User: What chemical problem does this site on the Mycobacteroides franklinii monooxygenase pose for an antibody Fv?

Target: MSEPIVFINMFELAADKVDAFLAGWKKRAEFMAEQPGFLSFRIHRAIVPGTRFQLVNIATWESIEALTTATGNDRFQSMVREAAAEFDAVAYPAVYHVALEV

Starting design: VH: EVQLVESGGGLVQPGGSLRLSCATSGFKFSHYKMSWVRQAPGKGLVWIGEVERGDGSTNYTPSLKDQFTISRDNAKNTLYLQMNSLRAEDTAVYYCTRDLSGSSNLIFASFDYWGQGTLVTVSS VL: DIQMTQSPSSLSASVGDRVTITCRASQDIYRGLNWYQQKPGKAPKLLIYYATSLQSGVPSRFSGSGSGTDFTFTISSLQPEDIATYYCQQGFSTPYTFGQGTKLEIK

The two are predicted to dock like this:
Amino acid sequence: MSEPIVFINMFELAADKVDAFLAGWKKRAEFMAEQPGFLSFRIHRAIVPGTRFQLVNIATWESIEALTTATGNDRFQSMVREAAAEFDAVAYPAVYHVALEV
Amino acid sequence: EVQLVESGGGLVQPGGSLRLSCATSGFKFSHYKMSWVRQAPGKGLVWIGEVERGDGSTNYTPSLKDQFTISRDNAKNTLYLQMNSLRAEDTAVYYCTRDLSGSSNLIFASFDYWGQGTLVTVSS
Amino acid sequence: DIQMTQSPSSLSASVGDRVTITCRASQDIYRGLNWYQQKPGKAPKLLIYYATSLQSGVPSRFSGSGSGTDFTFTISSLQPEDIATYYCQQGFSTPYTFGQGTKLEIK
Repeated sequence: MSEPIVFINMFELAADKVDAFLAGWKKRAEFMAEQPGFLSFRIHRAIVPGTRFQLVNIATWESIEALTTATGNDRFQSMVREAAAEFDAVAYPAVYHVALEV
Repeated sequence: EVQLVESGGGLVQPGGSLRLSCATSGFKFSHYKMSWVRQAPGKGLVWIGEVERGDGSTNYTPSLKDQFTISRDNAKNTLYLQMNSLRAEDTAVYYCTRDLSGSSNLIFASFDYWGQGTLVTVSS
Repeated sequence: DIQMTQSPSSLSASVGDRVTITCRASQDIYRGLNWYQQKPGKAPKLLIYYATSLQSGVPSRFSGSGSGTDFTFTISSLQPEDIATYYCQQGFSTPYTFGQGTKLEIK
């Protein structure tokens, strides 16, 4: 019923923690890729030193309902909290529709 | 062992001002959006407002916006509520609470830890 | 502002009964609905977030269902310690708002 949505999560963390954070990211991403309504993701690392958000994940989901069902899963939340504590990472998640495409 | 402890409540005259504090420990305070919620005696819960982690931006229940100011001091792990022009209807227990969204990839607010509250009584 | 309407305002049930409380939002809030338990003289305690997700340490007899505008909170087998007031709350958009509460008593 709903049109696909874009999920963008911006991570604020120290640049020297990025490689280790990414090494652990794969397991969380594999879990999410198995969830109903998952479409795609791509995590992006900053090119310019000093960039505030060192990592940005851009994902697509069939619906907000699918995304929130997946993110509300206890196993996923446990993995996310462990990573945030280990890497001192702060997440800024939001959902979007495409407003313009060329 | 997440702890939130409100203080600064007490008796105040109508038209007066009061500043509440919420001391926090057991978690990385700077990673969480924080809120104030109040409950008048025998009544339900009313969200007052919130303050963001980074830039300190705030949102308030519109009818309370001119009366209350929320701030935070990340160096002291403390959340504040400045209350002005107090009236009898502001008599309530005031709770600070942590917003589970933000650090947990959640896009909707959920208040996972609450302090025990501090009573503010506005009376002549 | 999004209005949250709980039903019933109060109820009495026996130990072991299945208890159901409903909550309606005045607009679509997706799964942005939380359930809290508040015992007399205590702060609220989060039981369920995202309409259906059980908070850590909460007994499995508590559950939530629904999305959109209609939500249900269930205690599968009422226990004496479940005497409390229960609140739903939308976390979809500010100002965040609570239902008026449901007072649960043992008869």

Expert: The binder must cover nonpolar patches on helices and strands while accommodating acidic side chains and exposed backbone. All structures and outcomes here are computed, and none is measured.

Numbering is sequential along each chain. Binder residues are marked VH or VL, and unmarked residues are the target's. Each round starts from the parent, the best design so far, which only a predicted improvement replaces.

User: What does VH S104Q/VL R31Y do to binding?

Expert: Predicted binding weakens. VL Y31 still touches E65 but lacks arginine's contact with T68 and hydrogen bond to T69. VH Q104 loses the backbone hydrogen bond to Q77 and only grazes V80. Either substitution could be responsible.

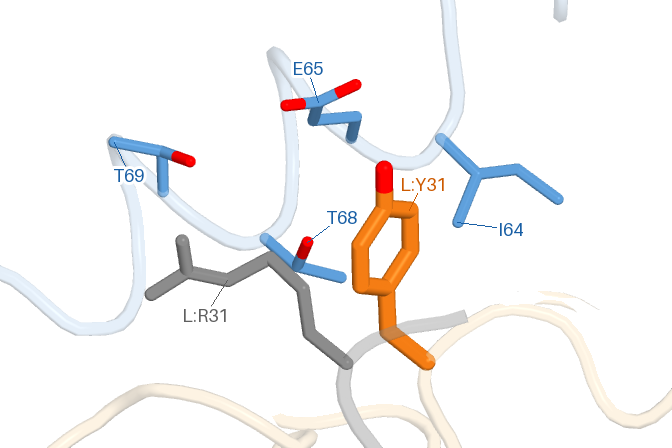
VL R31Y near I64, E65, T68 and T69, with the old side chain gray, the new orange and target residues blue. In every panel, a dashed line is a polar contact in that particular model; only those that persist from model to model count as bonds in the text.

User: Is VL Y30R tolerated without loss of affinity?

Expert: Yes, predicted affinity is about unchanged, so the parent stays. Arginine keeps tyrosine's contact with I64 and forms a salt bridge to E65, but exposed ion pairs often gain little because water competes for them.

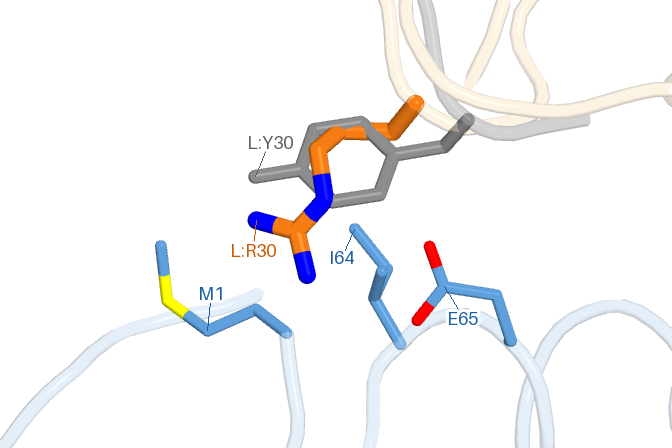
VL Y30R near M1, I64 and E65.

User: What is the predicted effect of VL Y50H?

Expert: Improvement, and it carries forward. Both rings rest against T68, so the local contact does not explain the gain. Elsewhere, VH K28 gains a hydrogen bond to the A85 backbone and VH I107 trades T68 for F7, suggesting that the smaller ring lets the Fv settle differently.

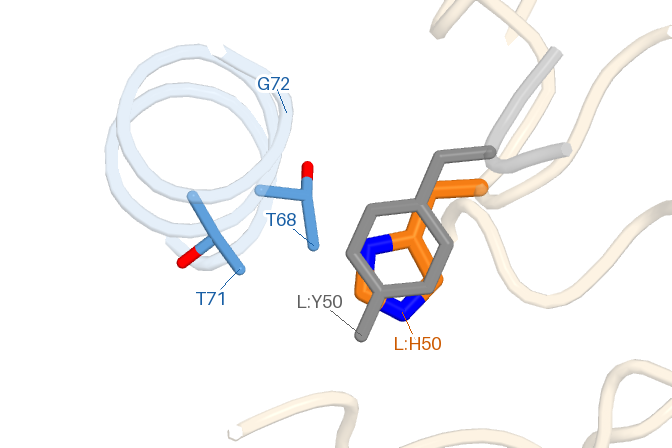
VL Y50H near T68, T71 and G72.

User: Does VL Y30V/S53T improve on the parent?

Expert: No, modelled binding declines. VL V30 still meets I64, and VL T53 sits more firmly on G72 than serine does. The losses lie elsewhere, with VH K28 leaving A85 and VL R31 no longer packing against T68.

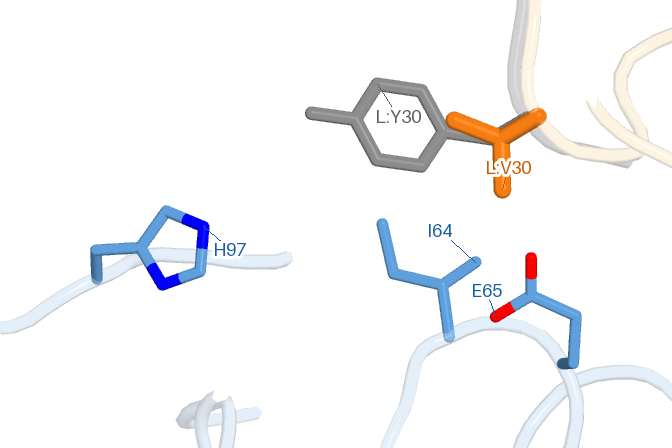
VL Y30V near I64, E65 and H97.

User: Is VH G102R/VL Y49R likely to harm binding?

Expert: Yes, harm is predicted. VH R102 presses against P93, which glycine only brushes, and VL R49 replaces packing on G72 with a hydrogen bond to its backbone and a salt bridge to D74. However, VL R31 loses its hold on T68, which may help outweigh those gains.

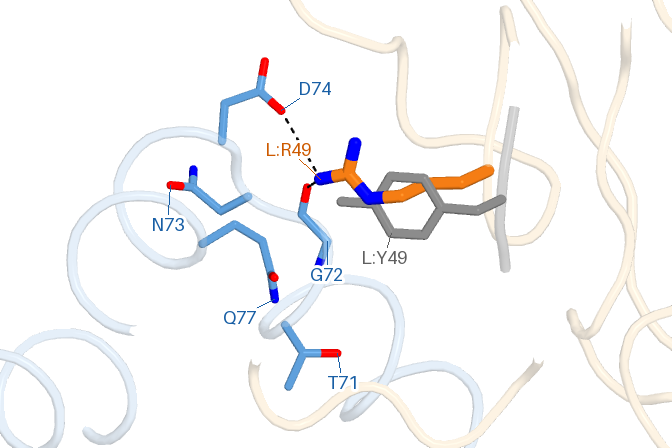
VL Y49R near G72, D74 and Q77.

User: How does VL Y49W affect binding?

Expert: Predicted binding hardly changes. Tryptophan extends this framework position's contact from G72 to T71 and Q77, while VH K28 loses packing against A85. The broader contact brings no net benefit.

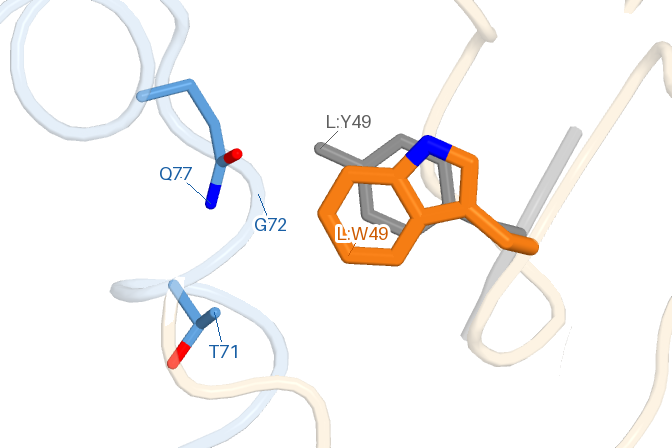
VL Y49W near T71, G72 and Q77.

User: Does affinity survive VL Y30D?

Expert: No, computed affinity falls. Aspartate still touches I64, but neighbouring VL R31 loses its hydrogen bond to the E65 backbone. Since arginine is tolerated here, repulsion from E65 is a plausible cause.

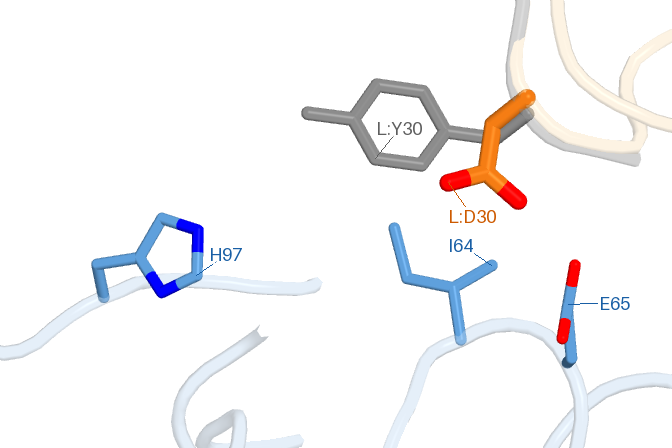
VL Y30D near I64, E65 and H97.

User: How would you sum up VH G102V/VL H50F?

Expert: A large predicted decline. VH V102 only skims A91, while VL F50 spreads beyond T68 onto T71 and G72. VH K28 loses A85 and VH F108 loses I64. Phenylalanine may share tyrosine's disadvantage, or valine may strain a loop that needs glycine.

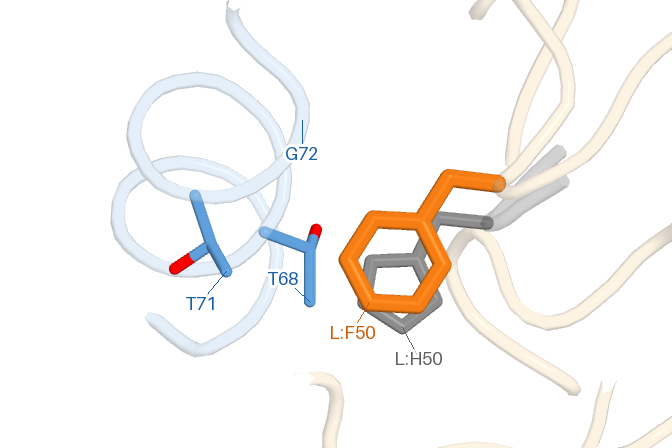
VL H50F near T68, T71 and G72.

User: Does VH S104N bind better than the parent?

Expert: No, the two are predicted to be on a par. Asparagine keeps the backbone hydrogen bond to Q77, adds another to that residue and lies against Q77 and V80. The cost of desolvating its amide may cancel the gain.

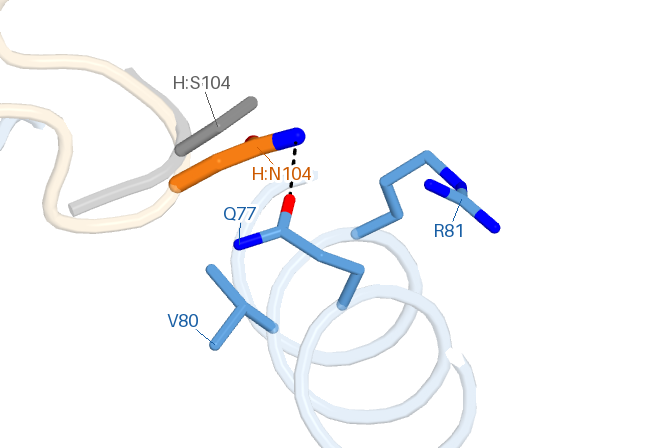
VH S104N near Q77, V80 and R81.

User: Is VH H31L/S104T likely to be harmful?

Expert: No, it is predicted to help, and both substitutions enter the parent. VH L31 gives up histidine's hydrogen bond to D88 but nestles against A84 as well as D88 and V90. VH T104 keeps the backbone bond to Q77 and adds contact with R81, while VH S103 gains a hydrogen bond to the A89 backbone. This round alone cannot divide the credit.

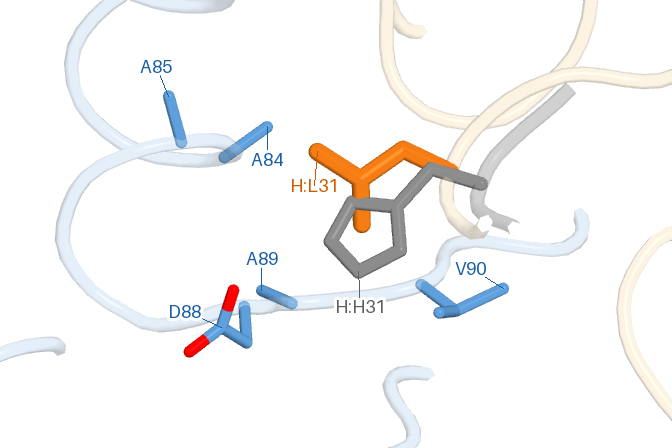
VH H31L near A84, D88 and V90.

User: What follows from VH T104W/VL Y49Q?

Expert: Weaker binding is predicted. VH W104 reaches a nonpolar cluster including F11, F21 and W25, but gives up Q77 and R81. VL Q49 loses tyrosine's hold on G72 and finds no lasting partner. The new hydrophobic contacts apparently fail to compensate.

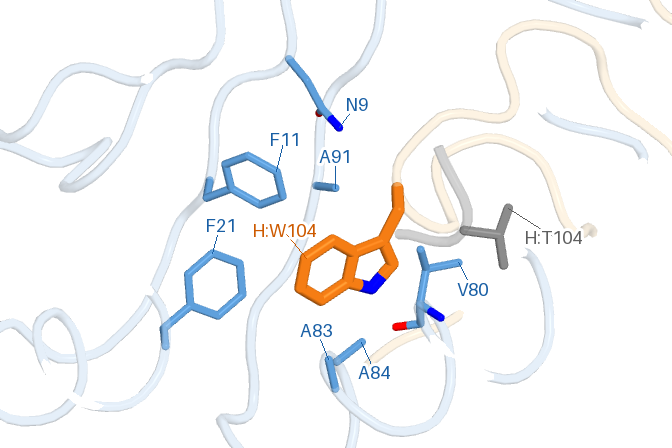
VH T104W near F11, F21, V80 and A84.

User: Is VH L31W tolerated?

Expert: No, predicted affinity drops. Tryptophan lies on A84 and A85, abandoning D88 and V90, and VH K28 loses its contacts with A85. The bulky ring probably crowds the lysine out.

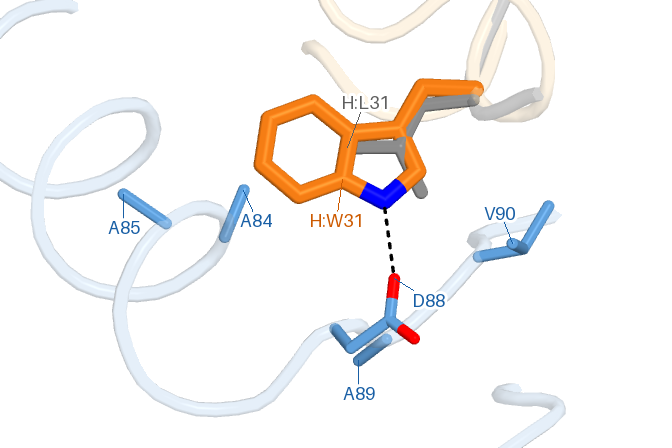
VH L31W near A84, A85, D88 and V90.

User: Briefly, what is the verdict on VH L31A/VL Y49D?

Expert: A steep predicted decline. VH A31 retains only V90 of leucine's partners, and VL D49 loses G72 with nothing steady in its place. Both sites shed packing, so neither can take the blame alone.

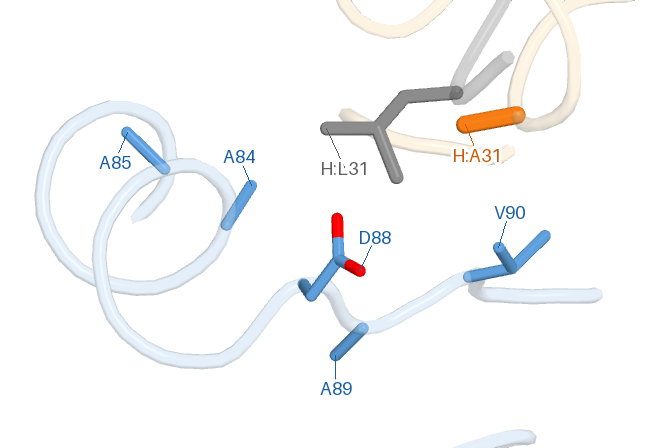
VH L31A near A84, D88 and V90.

User: Compared with the parent, does VL R31L improve binding?

Expert: No, computed binding worsens. Leucine preserves packing against E65 and T68 but cannot make arginine's hydrogen bonds to T68, T69 and the E65 backbone. This stretch of helix seems to reward hydrogen-bond donors.

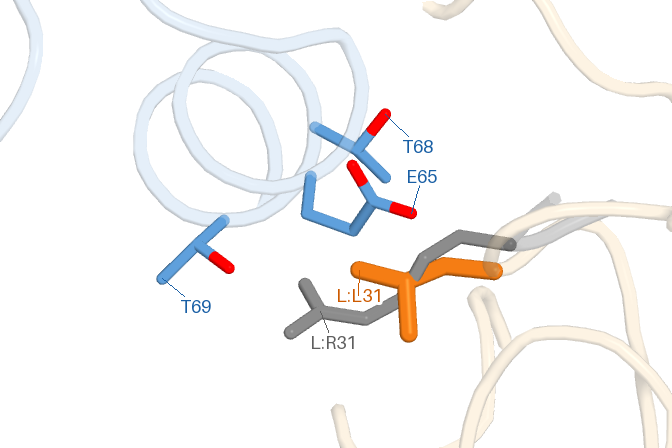
VL R31L near E65, T68 and T69.

User: Would VH L106I hurt binding?

Expert: No, it is expected to be neutral, and leucine stays. Isoleucine keeps Q77 but loses T71. VH N105 gains a hydrogen bond to Q77 as VH S103 loses those to A89 and A91, so the changes may balance.

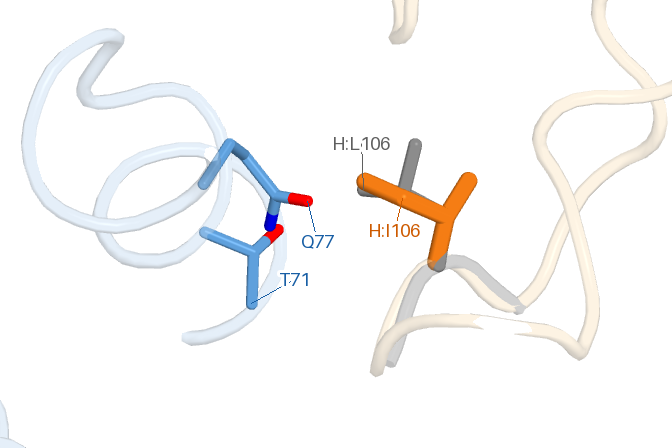
VH L106I near T71 and Q77.

User: What is the consequence of VH L31H?

Expert: Modelled binding weakens. Histidine regains its hydrogen bond to D88 but loses A84, and VH K28 lets go of A85. With VH T104 still present, this reversion isolates a benefit from leucine, whose nonpolar fit seems worth more than the hydrogen bond.

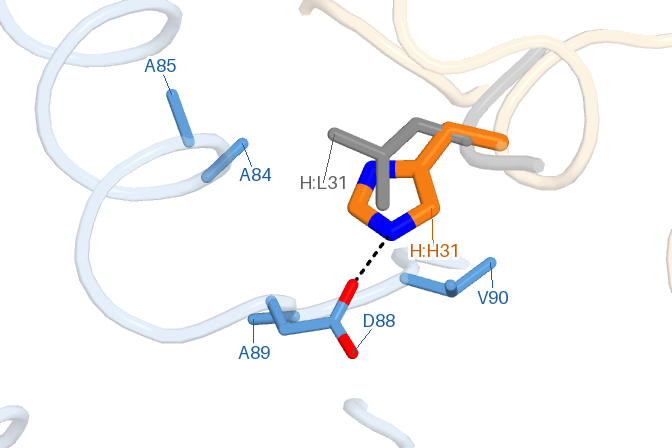
VH L31H near A84, A85, D88 and V90.

User: Can the parent take VH L31D without losing affinity?

Expert: No, the predicted loss is large. Aspartate leaves A84 and D88 and scarcely reaches V90. A short carboxylate is probably both repelled by D88 and costly to bury against nonpolar side chains.

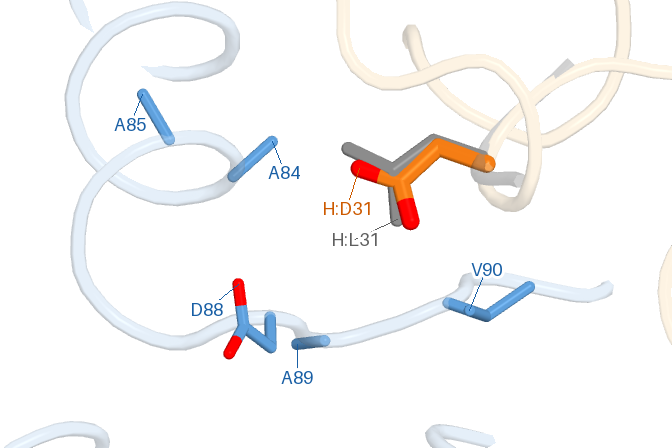
VH L31D near A84, D88 and V90.

User: What is predicted for VH K28A/S103G?

Expert: Decline. VH A28 loses the salt bridge to D88 and the hydrogen bond to A85. VH G103 loses serine's hydrogen bonds to the A89 and A91 backbone. Both losses could matter, but their shares are unknown.

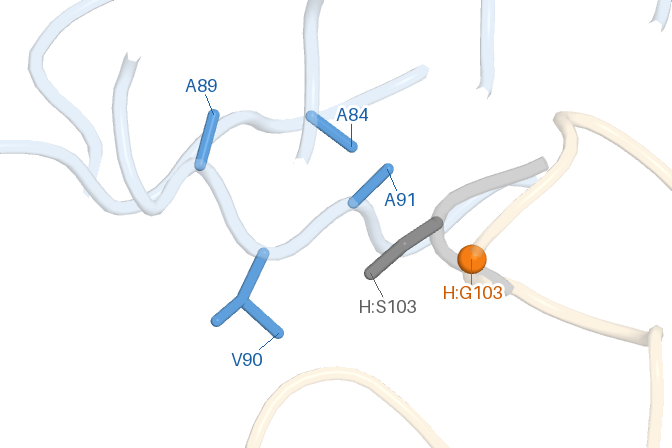
VH S103G near A84, A89, V90 and A91.

User: Which design comes out best?

Expert: The one carrying VH H31L/S104T and VL Y50H. It is predicted to bind far better than the start, with a confidently modelled interface.

Final design: VH: EVQLVESGGGLVQPGGSLRLSCATSGFKFSLYKMSWVRQAPGKGLVWIGEVERGDGSTNYTPSLKDQFTISRDNAKNTLYLQMNSLRAEDTAVYYCTRDLSGSTNLIFASFDYWGQGTLVTVSS VL: DIQMTQSPSSLSASVGDRVTITCRASQDIYRGLNWYQQKPGKAPKLLIYHATSLQSGVPSRFSGSGSGTDFTFTISSLQPEDIATYYCQQGFSTPYTFGQGTKLEIK

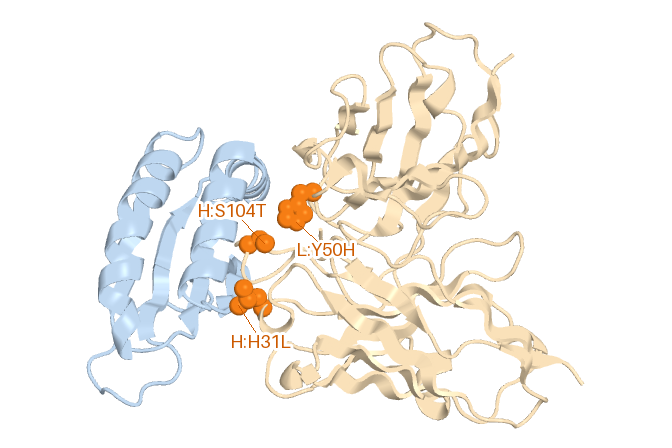
The final complex, with the target pale blue, the binder pale orange and the substituted side chains as orange spheres.

User: What does this target want from a binder?

Expert: The predictions favor a medium-sized aliphatic side chain at VH 31 against A84, D88 and V90, histidine over larger rings at VL 50, and arginine at VL 31 to hydrogen-bond with E65, T68 and T69. Threonine suits VH 104, keeping the backbone bond to Q77, though its own benefit is unproven. Tyrosine or tryptophan at VL 49 covers G72.

The favored design also keeps VH K28 paired with D88, VH R53 and VH S103 bonded to target backbone, and VH N105 bonded to N9. Nonpolar VH L106, VH I107 and VH F108 cover T71, P93 and I64, among others. Most of these roles rest on modelled contacts alone.

The predictions disfavor aspartate at VH 31 or VL 30, near the target's acids, as well as tryptophan or histidine at VH 31 and a purely nonpolar side chain at VL 31. An added salt bridge or broader contact does not by itself improve predicted binding.